The target is a bacterial C_GCAxxG_C_C family protein: MQNPKIQAAFKKAFTLYEGKETPHRSCGICLAETFNLETKPYQSLRKGGITGEGQCGAIKAGELVLGEIFGDPSPTGKVTQKLQKAILRFNELYKQELDFGNSESIICNSLTGQFAEFHSTERHSFCTNLASGVAKIIAQILDEFGEDFEIKPIK

The starting design is a 78-residue minibinder: QKISREKANEFFDYFLEVVKDSEEAVKLFKEMLEKYIKKGEDKPAEFLAYMATWFHEDGYISEEQYLRIFDFVKKLLQ

Here is the predicted structure of the unmutated complex.
Amino acid sequence: MQNPKIQAAFKKAFTLYEGKETPHRSCGICLAETFNLETKPYQSLRKGGITGEGQCGAIKAGELVLGEIFGDPSPTGKVTQKLQKAILRFNELYKQELDFGNSESIICNSLTGQFAEFHSTERHSFCTNLASGVAKIIAQILDEFGEDFEIKPIK
Amino acid sequence: QKISREKANEFFDYFLEVVKDSEEAVKLFKEMLEKYIKKGEDKPAEFLAYMATWFHEDGYISEEQYLRIFDFVKKLLQ
Repeated sequence: MQNPKIQAAFKKAFTLYEGKETPHRSCGICLAETFNLETKPYQSLRKGGITGEGQCGAIKAGELVLGEIFGDPSPTGKVTQKLQKAILRFNELYKQELDFGNSESIICNSLTGQFAEFHSTERHSFCTNLASGVAKIIAQILDEFGEDFEIKPIK
Repeated sequence: QKISREKANEFFDYFLEVVKDSEEAVKLFKEMLEKYIKKGEDKPAEFLAYMATWFHEDGYISEEQYLRIFDFVKKLLQ
């Protein structure tokens, strides 16, 4: 039986990005809020690093969330074994489980450029699924690693 | 959720009132509304929520205006 927190992470991120039940959170911000992290540092991940030229902000945010949870708190610390394993697992899972449509890369402009219009329900739904899919993958990794985590209600 | 045509028009007028001081924003909203009608979709609250999100992201409306539009849309659904 799947840990119910995994589906809760998916649903929270879906709700946050979709912007129907609560105001919209952009991709990186959505991931940070899902895992109860400060959202301000994630502002620069919007639209593939603001310009669309960077990687999908949800995927980059997933890396940052894992760094926050598993990284050494010392700035002179080494890569922890858990962080290394979590990143390798994340890279495996997102390539297997996320649907990139016709895009051959995770660059935001490539992912969103497959749609005729950026401001469309189709693109919005596509990015909603990317963000919620990343949240689900992070929660899966936390569960596999035996990490206790909480999915708090949306404020 | 479905709402009456009268309620839907009330909400479209509300959005237009919020953006009325920007000729560009009014033009863009009308163009997107025309496309929405042409598709034949009957989800006006969803359309307004997405429009508010996109207009806020593009800088046509402030966060305060965005949240007021969002609260207005939420009242439709209740």

The site includes the target's Lys20–His24 loop and its Glu117–His124 stretch, which runs from loop into helix. Binder helices 2, 3 and 4 face it. All structures and binding effects are predictions from modelled interfaces, not measurements. Each variant is compared with the parent sequence, the best design so far, and all substitutions are in the binder.

Problem: Phe70, in helix 4, rests against target residues Lys20 through Pro23. Is F70W a predicted upgrade?

Solution: No, a downgrade. Tryptophan keeps those contacts and reaches target Gly19, so the contacts do not explain the loss.

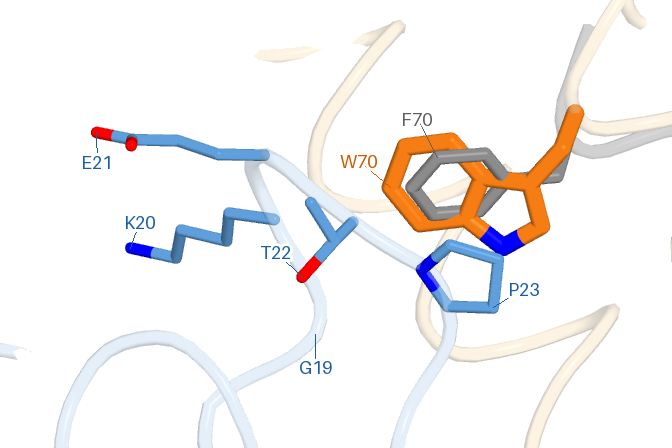
F70W beside target Gly19–Pro23, with the old side chain gray, the new one orange and target residues blue. Dashes in these pictures mark polar contacts in a single prediction; a bond that most other predictions lack is treated as absent in the text.

Problem: In helix 3, Trp54 packs against target His119 and Ser120 and hydrogen-bonds to His124, while Glu57 hydrogen-bonds to target His24. Is predicted binding tighter or looser after W54Q with E57Y?

Solution: Far looser, and the model cannot place the binder reliably. Losing the large indole ring is a plausible cause, but neither substitution is isolated.

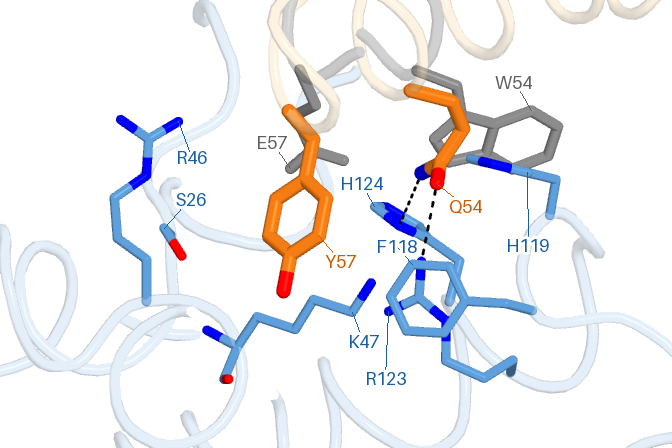
W54Q and E57Y near target Arg46, His119 and His124.

Problem: Ala49, in helix 3, only grazes target Gly19. Does A49F strengthen or weaken the modelled complex?

Solution: It strengthens it, and A49F joins the parent sequence. The ring lies against target Lys20, probably covering hydrocarbon that alanine cannot reach.

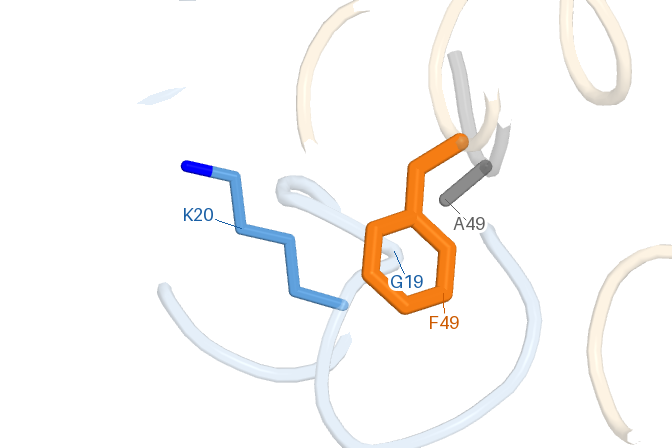
A49F with target Gly19 and Lys20.

Problem: Asp58, in helix 3, forms a salt bridge with target Lys47 and a hydrogen bond with His119. Does D58W make this a weaker binder in the prediction?

Solution: Yes, weaker. Tryptophan hydrogen-bonds to and packs against target His119 but loses the salt bridge. A bulky, neutral ring may suit this polar spot poorly.

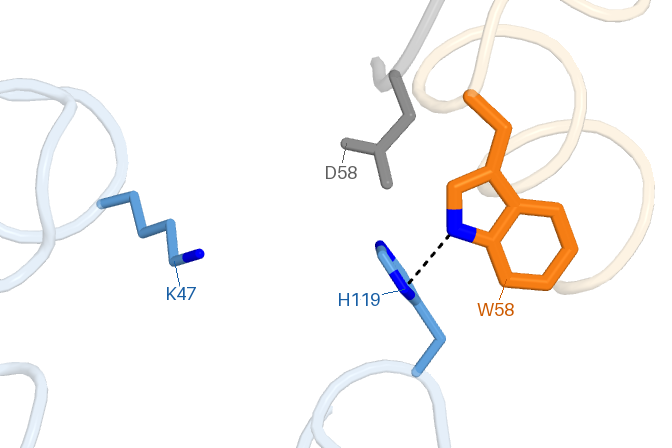
D58W with target Lys47 and His119.

Problem: Phe11, in helix 1, has no lasting target contact, and Thr53, in helix 3, touches target His24. Does F11M with T53A compromise predicted binding?

Solution: No, it improves it, and both are kept. Met11 stays off the interface and Ala53 still touches target His24. Binder Glu57 trades its hydrogen bond to His24 for packing and a salt bridge with target Arg46. The smaller alanine may allow this shift, though credit cannot be divided.

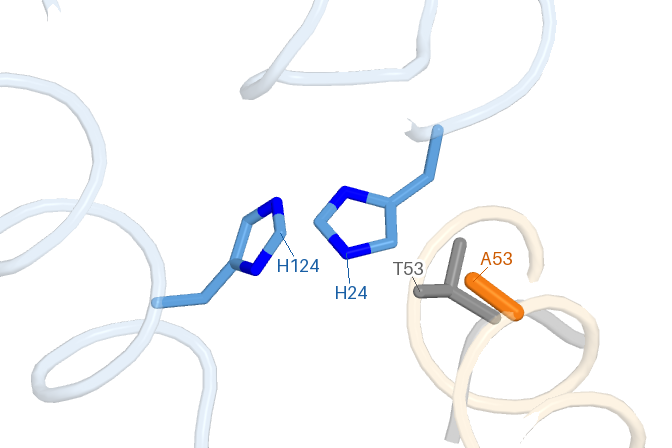
T53A with target His24 and His124.

Problem: Glu41, in a binder loop, sits near the like-charged target Glu122. Is E41K a predicted upgrade?

Solution: More of a sidegrade, so the parent sequence stays. The like-charge pairing goes, but lysine finds no stable partner, and binder Glu57 stops packing against target Arg46. Any repulsion here is probably mild.

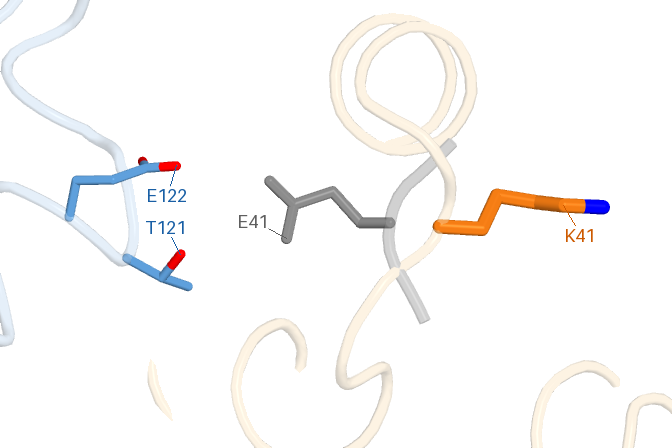
E41K with target Thr121 and Glu122.

Problem: Phe49 lies against target Lys20, while Asp71, in helix 4, has no lasting target contact. Is modelled binding tighter or looser after F49R with D71N?

Solution: Neither, really, and neither is kept. Arginine still packs against target Lys20 but brings a like charge, and Asn71 gains no partner. Binder Glu46 loses its hold on Lys20, while binder Glu57 regains its hydrogen bond to target His24 and stops packing against Arg46. These changes may offset one another.

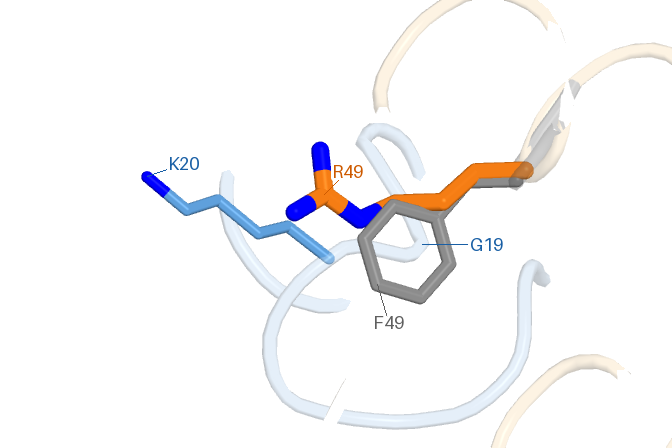
F49R with target Gly19 and Lys20.

Problem: Glu57 hydrogen-bonds to target Ser26 and both packs and pairs charges with Arg46. Does E57L strengthen or weaken the predicted complex?

Solution: It does neither and is set aside. Leucine keeps only the packing, while binder Asp58 switches its salt bridge from target Lys47 to Arg46, perhaps compensating.

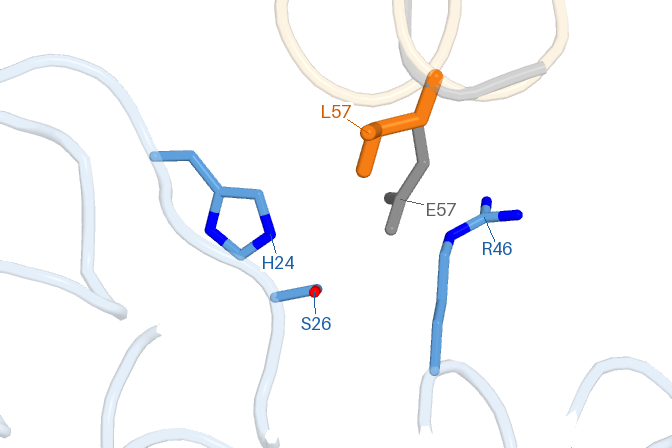
E57L with target His24, Ser26 and Arg46.

Problem: Leu67, in helix 4, touches target Pro23. Is L67I expected to make this a weaker binder?

Solution: No, predicted binding is essentially unchanged, and leucine stays. Isoleucine also touches the proline, which apparently accepts either hydrophobic shape.

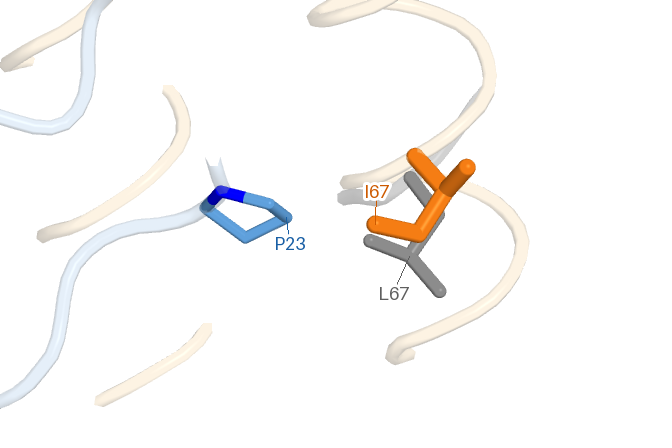
L67I with target Pro23.

Problem: The parent's Glu57 still engages target Ser26 and Arg46. Does E57S compromise predicted binding?

Solution: No, it matches the parent sequence, which stands. Serine hydrogen-bonds to target Arg46, and binder Asp58 loses its salt bridge to target Lys47. Neither residue's charge pairing seems essential, so bulk may be part of the trouble with D58W.

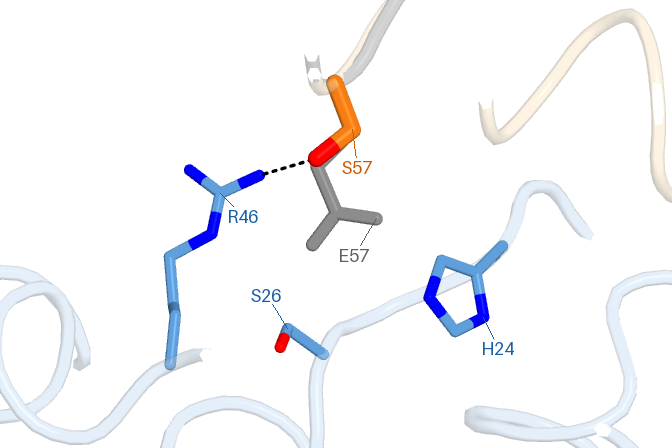
E57S with target His24, Ser26 and Arg46.

Problem: Phe49 remains against target Lys20. Is F49K a predicted upgrade?

Solution: No, a downgrade. Lysine packs against target Lys20 and hydrogen-bonds to its backbone, while binder Tyr50 and Asp58 rearrange their hydrogen bonds. Charge alone is a doubtful explanation, since the arginine variant holds level, albeit alongside D71N. A broad, flat group may cover this spot better.

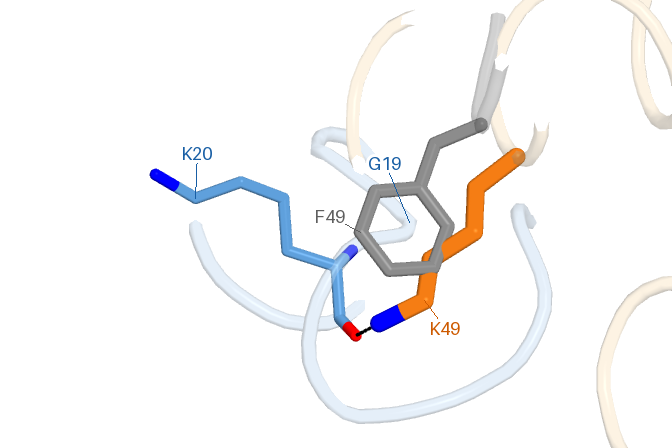
F49K with target Gly19 and Lys20.

Problem: Phe70 still contacts target Lys20 through Pro23, but the parent sequence now carries F11M, A49F and T53A. Is predicted binding tighter or looser after F70W?

Solution: Tighter, and it is kept. Tryptophan retains the packing and hydrogen-bonds to the backbone of target Gly19, which phenylalanine's ring cannot do. Binder Tyr50 shifts from target His119 and Ser120 toward Glu18, and binder Met32 meets His119. The same substitution loses in the starting design, so its value seems to depend on its surroundings.

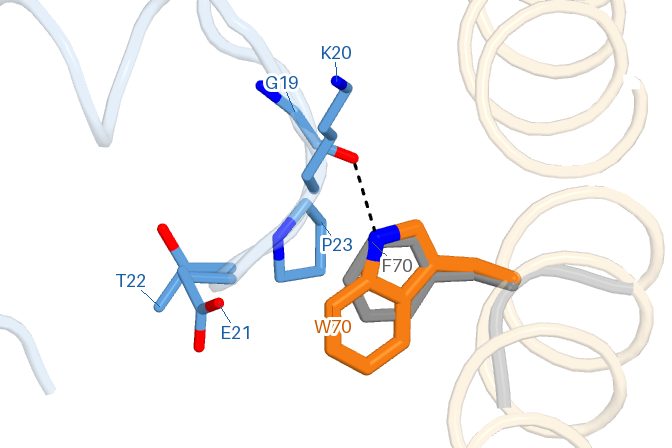
F70W with target Gly19–Pro23.

Problem: Trp54 packs against target His119, Ser120 and His124, and hydrogen-bonds to His124. Does W54F strengthen or weaken the modelled complex?

Solution: It weakens it greatly. Phenylalanine touches only target His119, and binder Tyr50 loses its packing against target Glu18 and Lys20. Together with the W54Q variant, this suggests a need for both the indole's size and its hydrogen-bond donor.

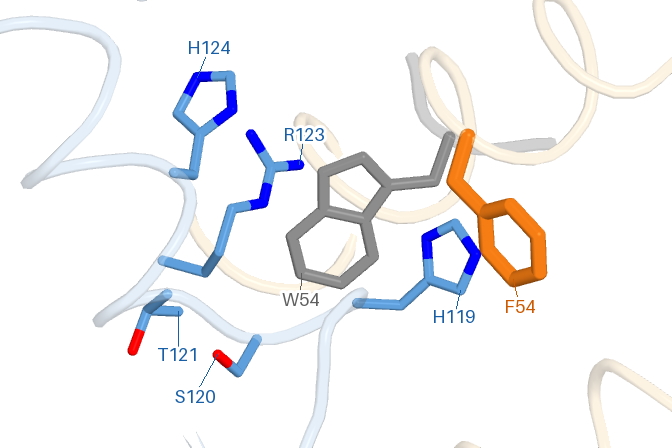
W54F with target His119, Ser120 and His124.

Problem: Leu28 and Phe29, in helix 2, have no lasting target contacts. Does L28F with F29Y make this a weaker binder in the prediction?

Solution: No, a stronger one, and both carry forward. Phe28 reaches target His119, while Tyr29 stays off the interface. Binder Lys74 gains a hydrogen bond to the backbone of target Lys20, though binder Trp54 stops packing against target His124. The new ring contact may help, but neither substitution is tested alone.

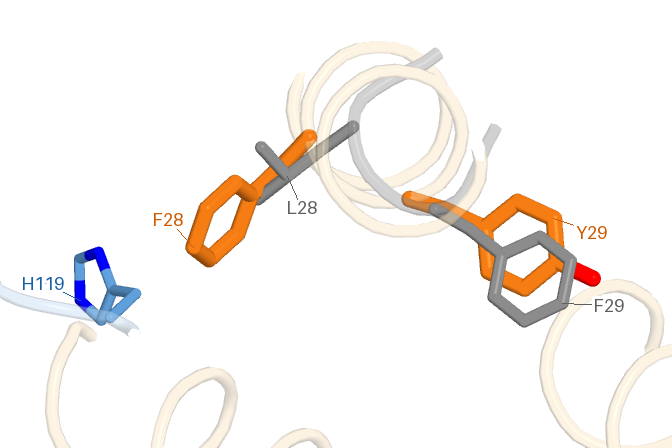
L28F and F29Y with target His119.

Problem: Glu46, in helix 3, packs and forms a salt bridge with target Lys20, close to the like-charged Glu18. Does E46Q compromise predicted binding?

Solution: No, it matches the parent sequence and is not adopted. Glutamine packs against and hydrogen-bonds to target Lys20, and binder Glu57 loses a hydrogen bond to target His24. Losing an attraction and a repulsion together may even out.

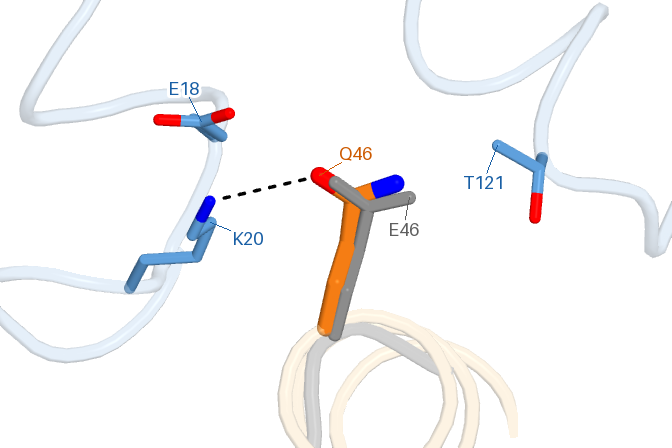
E46Q with target Glu18 and Lys20.

Problem: Lys74, in helix 4, hydrogen-bonds to the backbone of target Lys20 and forms a salt bridge with Glu21. Is K74E a predicted upgrade?

Solution: No, a downgrade. Glutamate keeps neither contact, probably because it cannot donate that hydrogen bond and shares the charge of target Glu21.

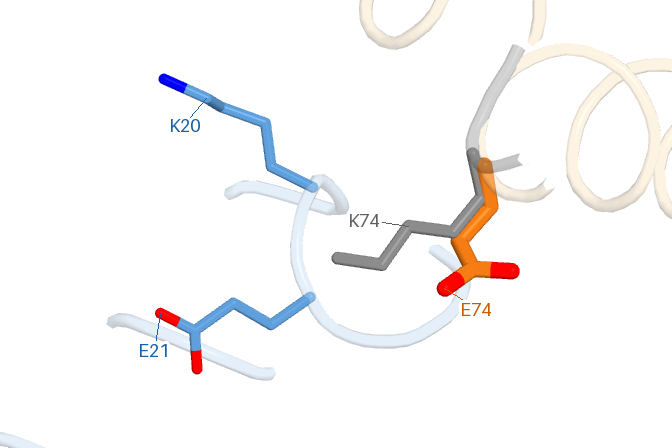
K74E with target Lys20 and Glu21.

Problem: Tyr50, in helix 3, hydrogen-bonds to target Glu18 and packs against Glu18, Lys20, Thr121 and His124. Is modelled binding tighter or looser after Y50Q?

Solution: Looser. Glutamine hydrogen-bonds to target Thr121 and still touches His124, but loses Glu18 and Lys20. Tyrosine's ring probably spans both parts of the site in a way glutamine cannot.

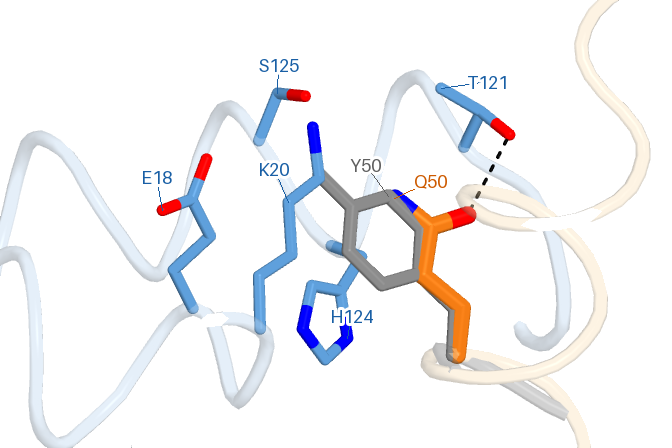
Y50Q with target Glu18, Lys20, Thr121 and His124.

The best design carries F11M, L28F, F29Y, A49F, T53A and F70W. It has a confidently modelled interface and is predicted to bind far better than the starting design: QKISREKANEMFDYFLEVVKDSEEAVKFYKEMLEKYIKKGEDKPAEFLFYMAAWFHEDGYISEEQYLRIWDFVKKLLQ

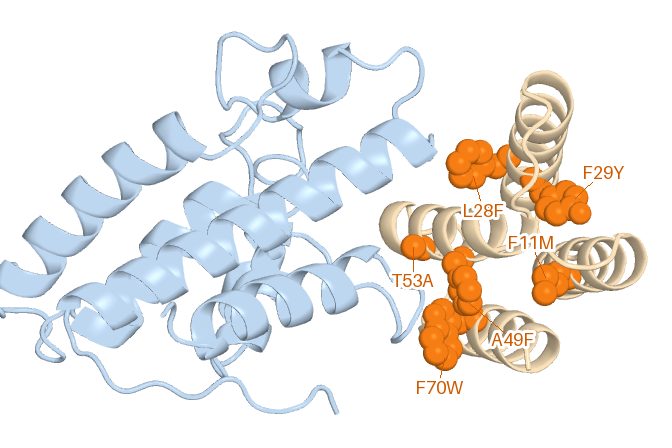
The final complex, with the target pale blue, the binder pale orange and side chains that differ from the start as orange spheres.

The predictions favor an aromatic face on the binder: Trp54 at target His119 and His124, Tyr50 spanning both parts of the site, Phe49 on target Lys20 and, in the later background, Trp70 along the Gly19–Pro23 loop. They also favor a positive side chain at binder position 74, facing target Glu21, and a small acidic one over tryptophan at 58. Phe28 and Ala53 are supported only alongside their partner substitutions. Binder positions 41, 46, 57 and 67 tolerate the single substitutions tried. The changes to avoid, by these predictions, are lysine at 49, glutamine at 50, bulk at 58, charge reversal at 74 and, above all, replacing Trp54.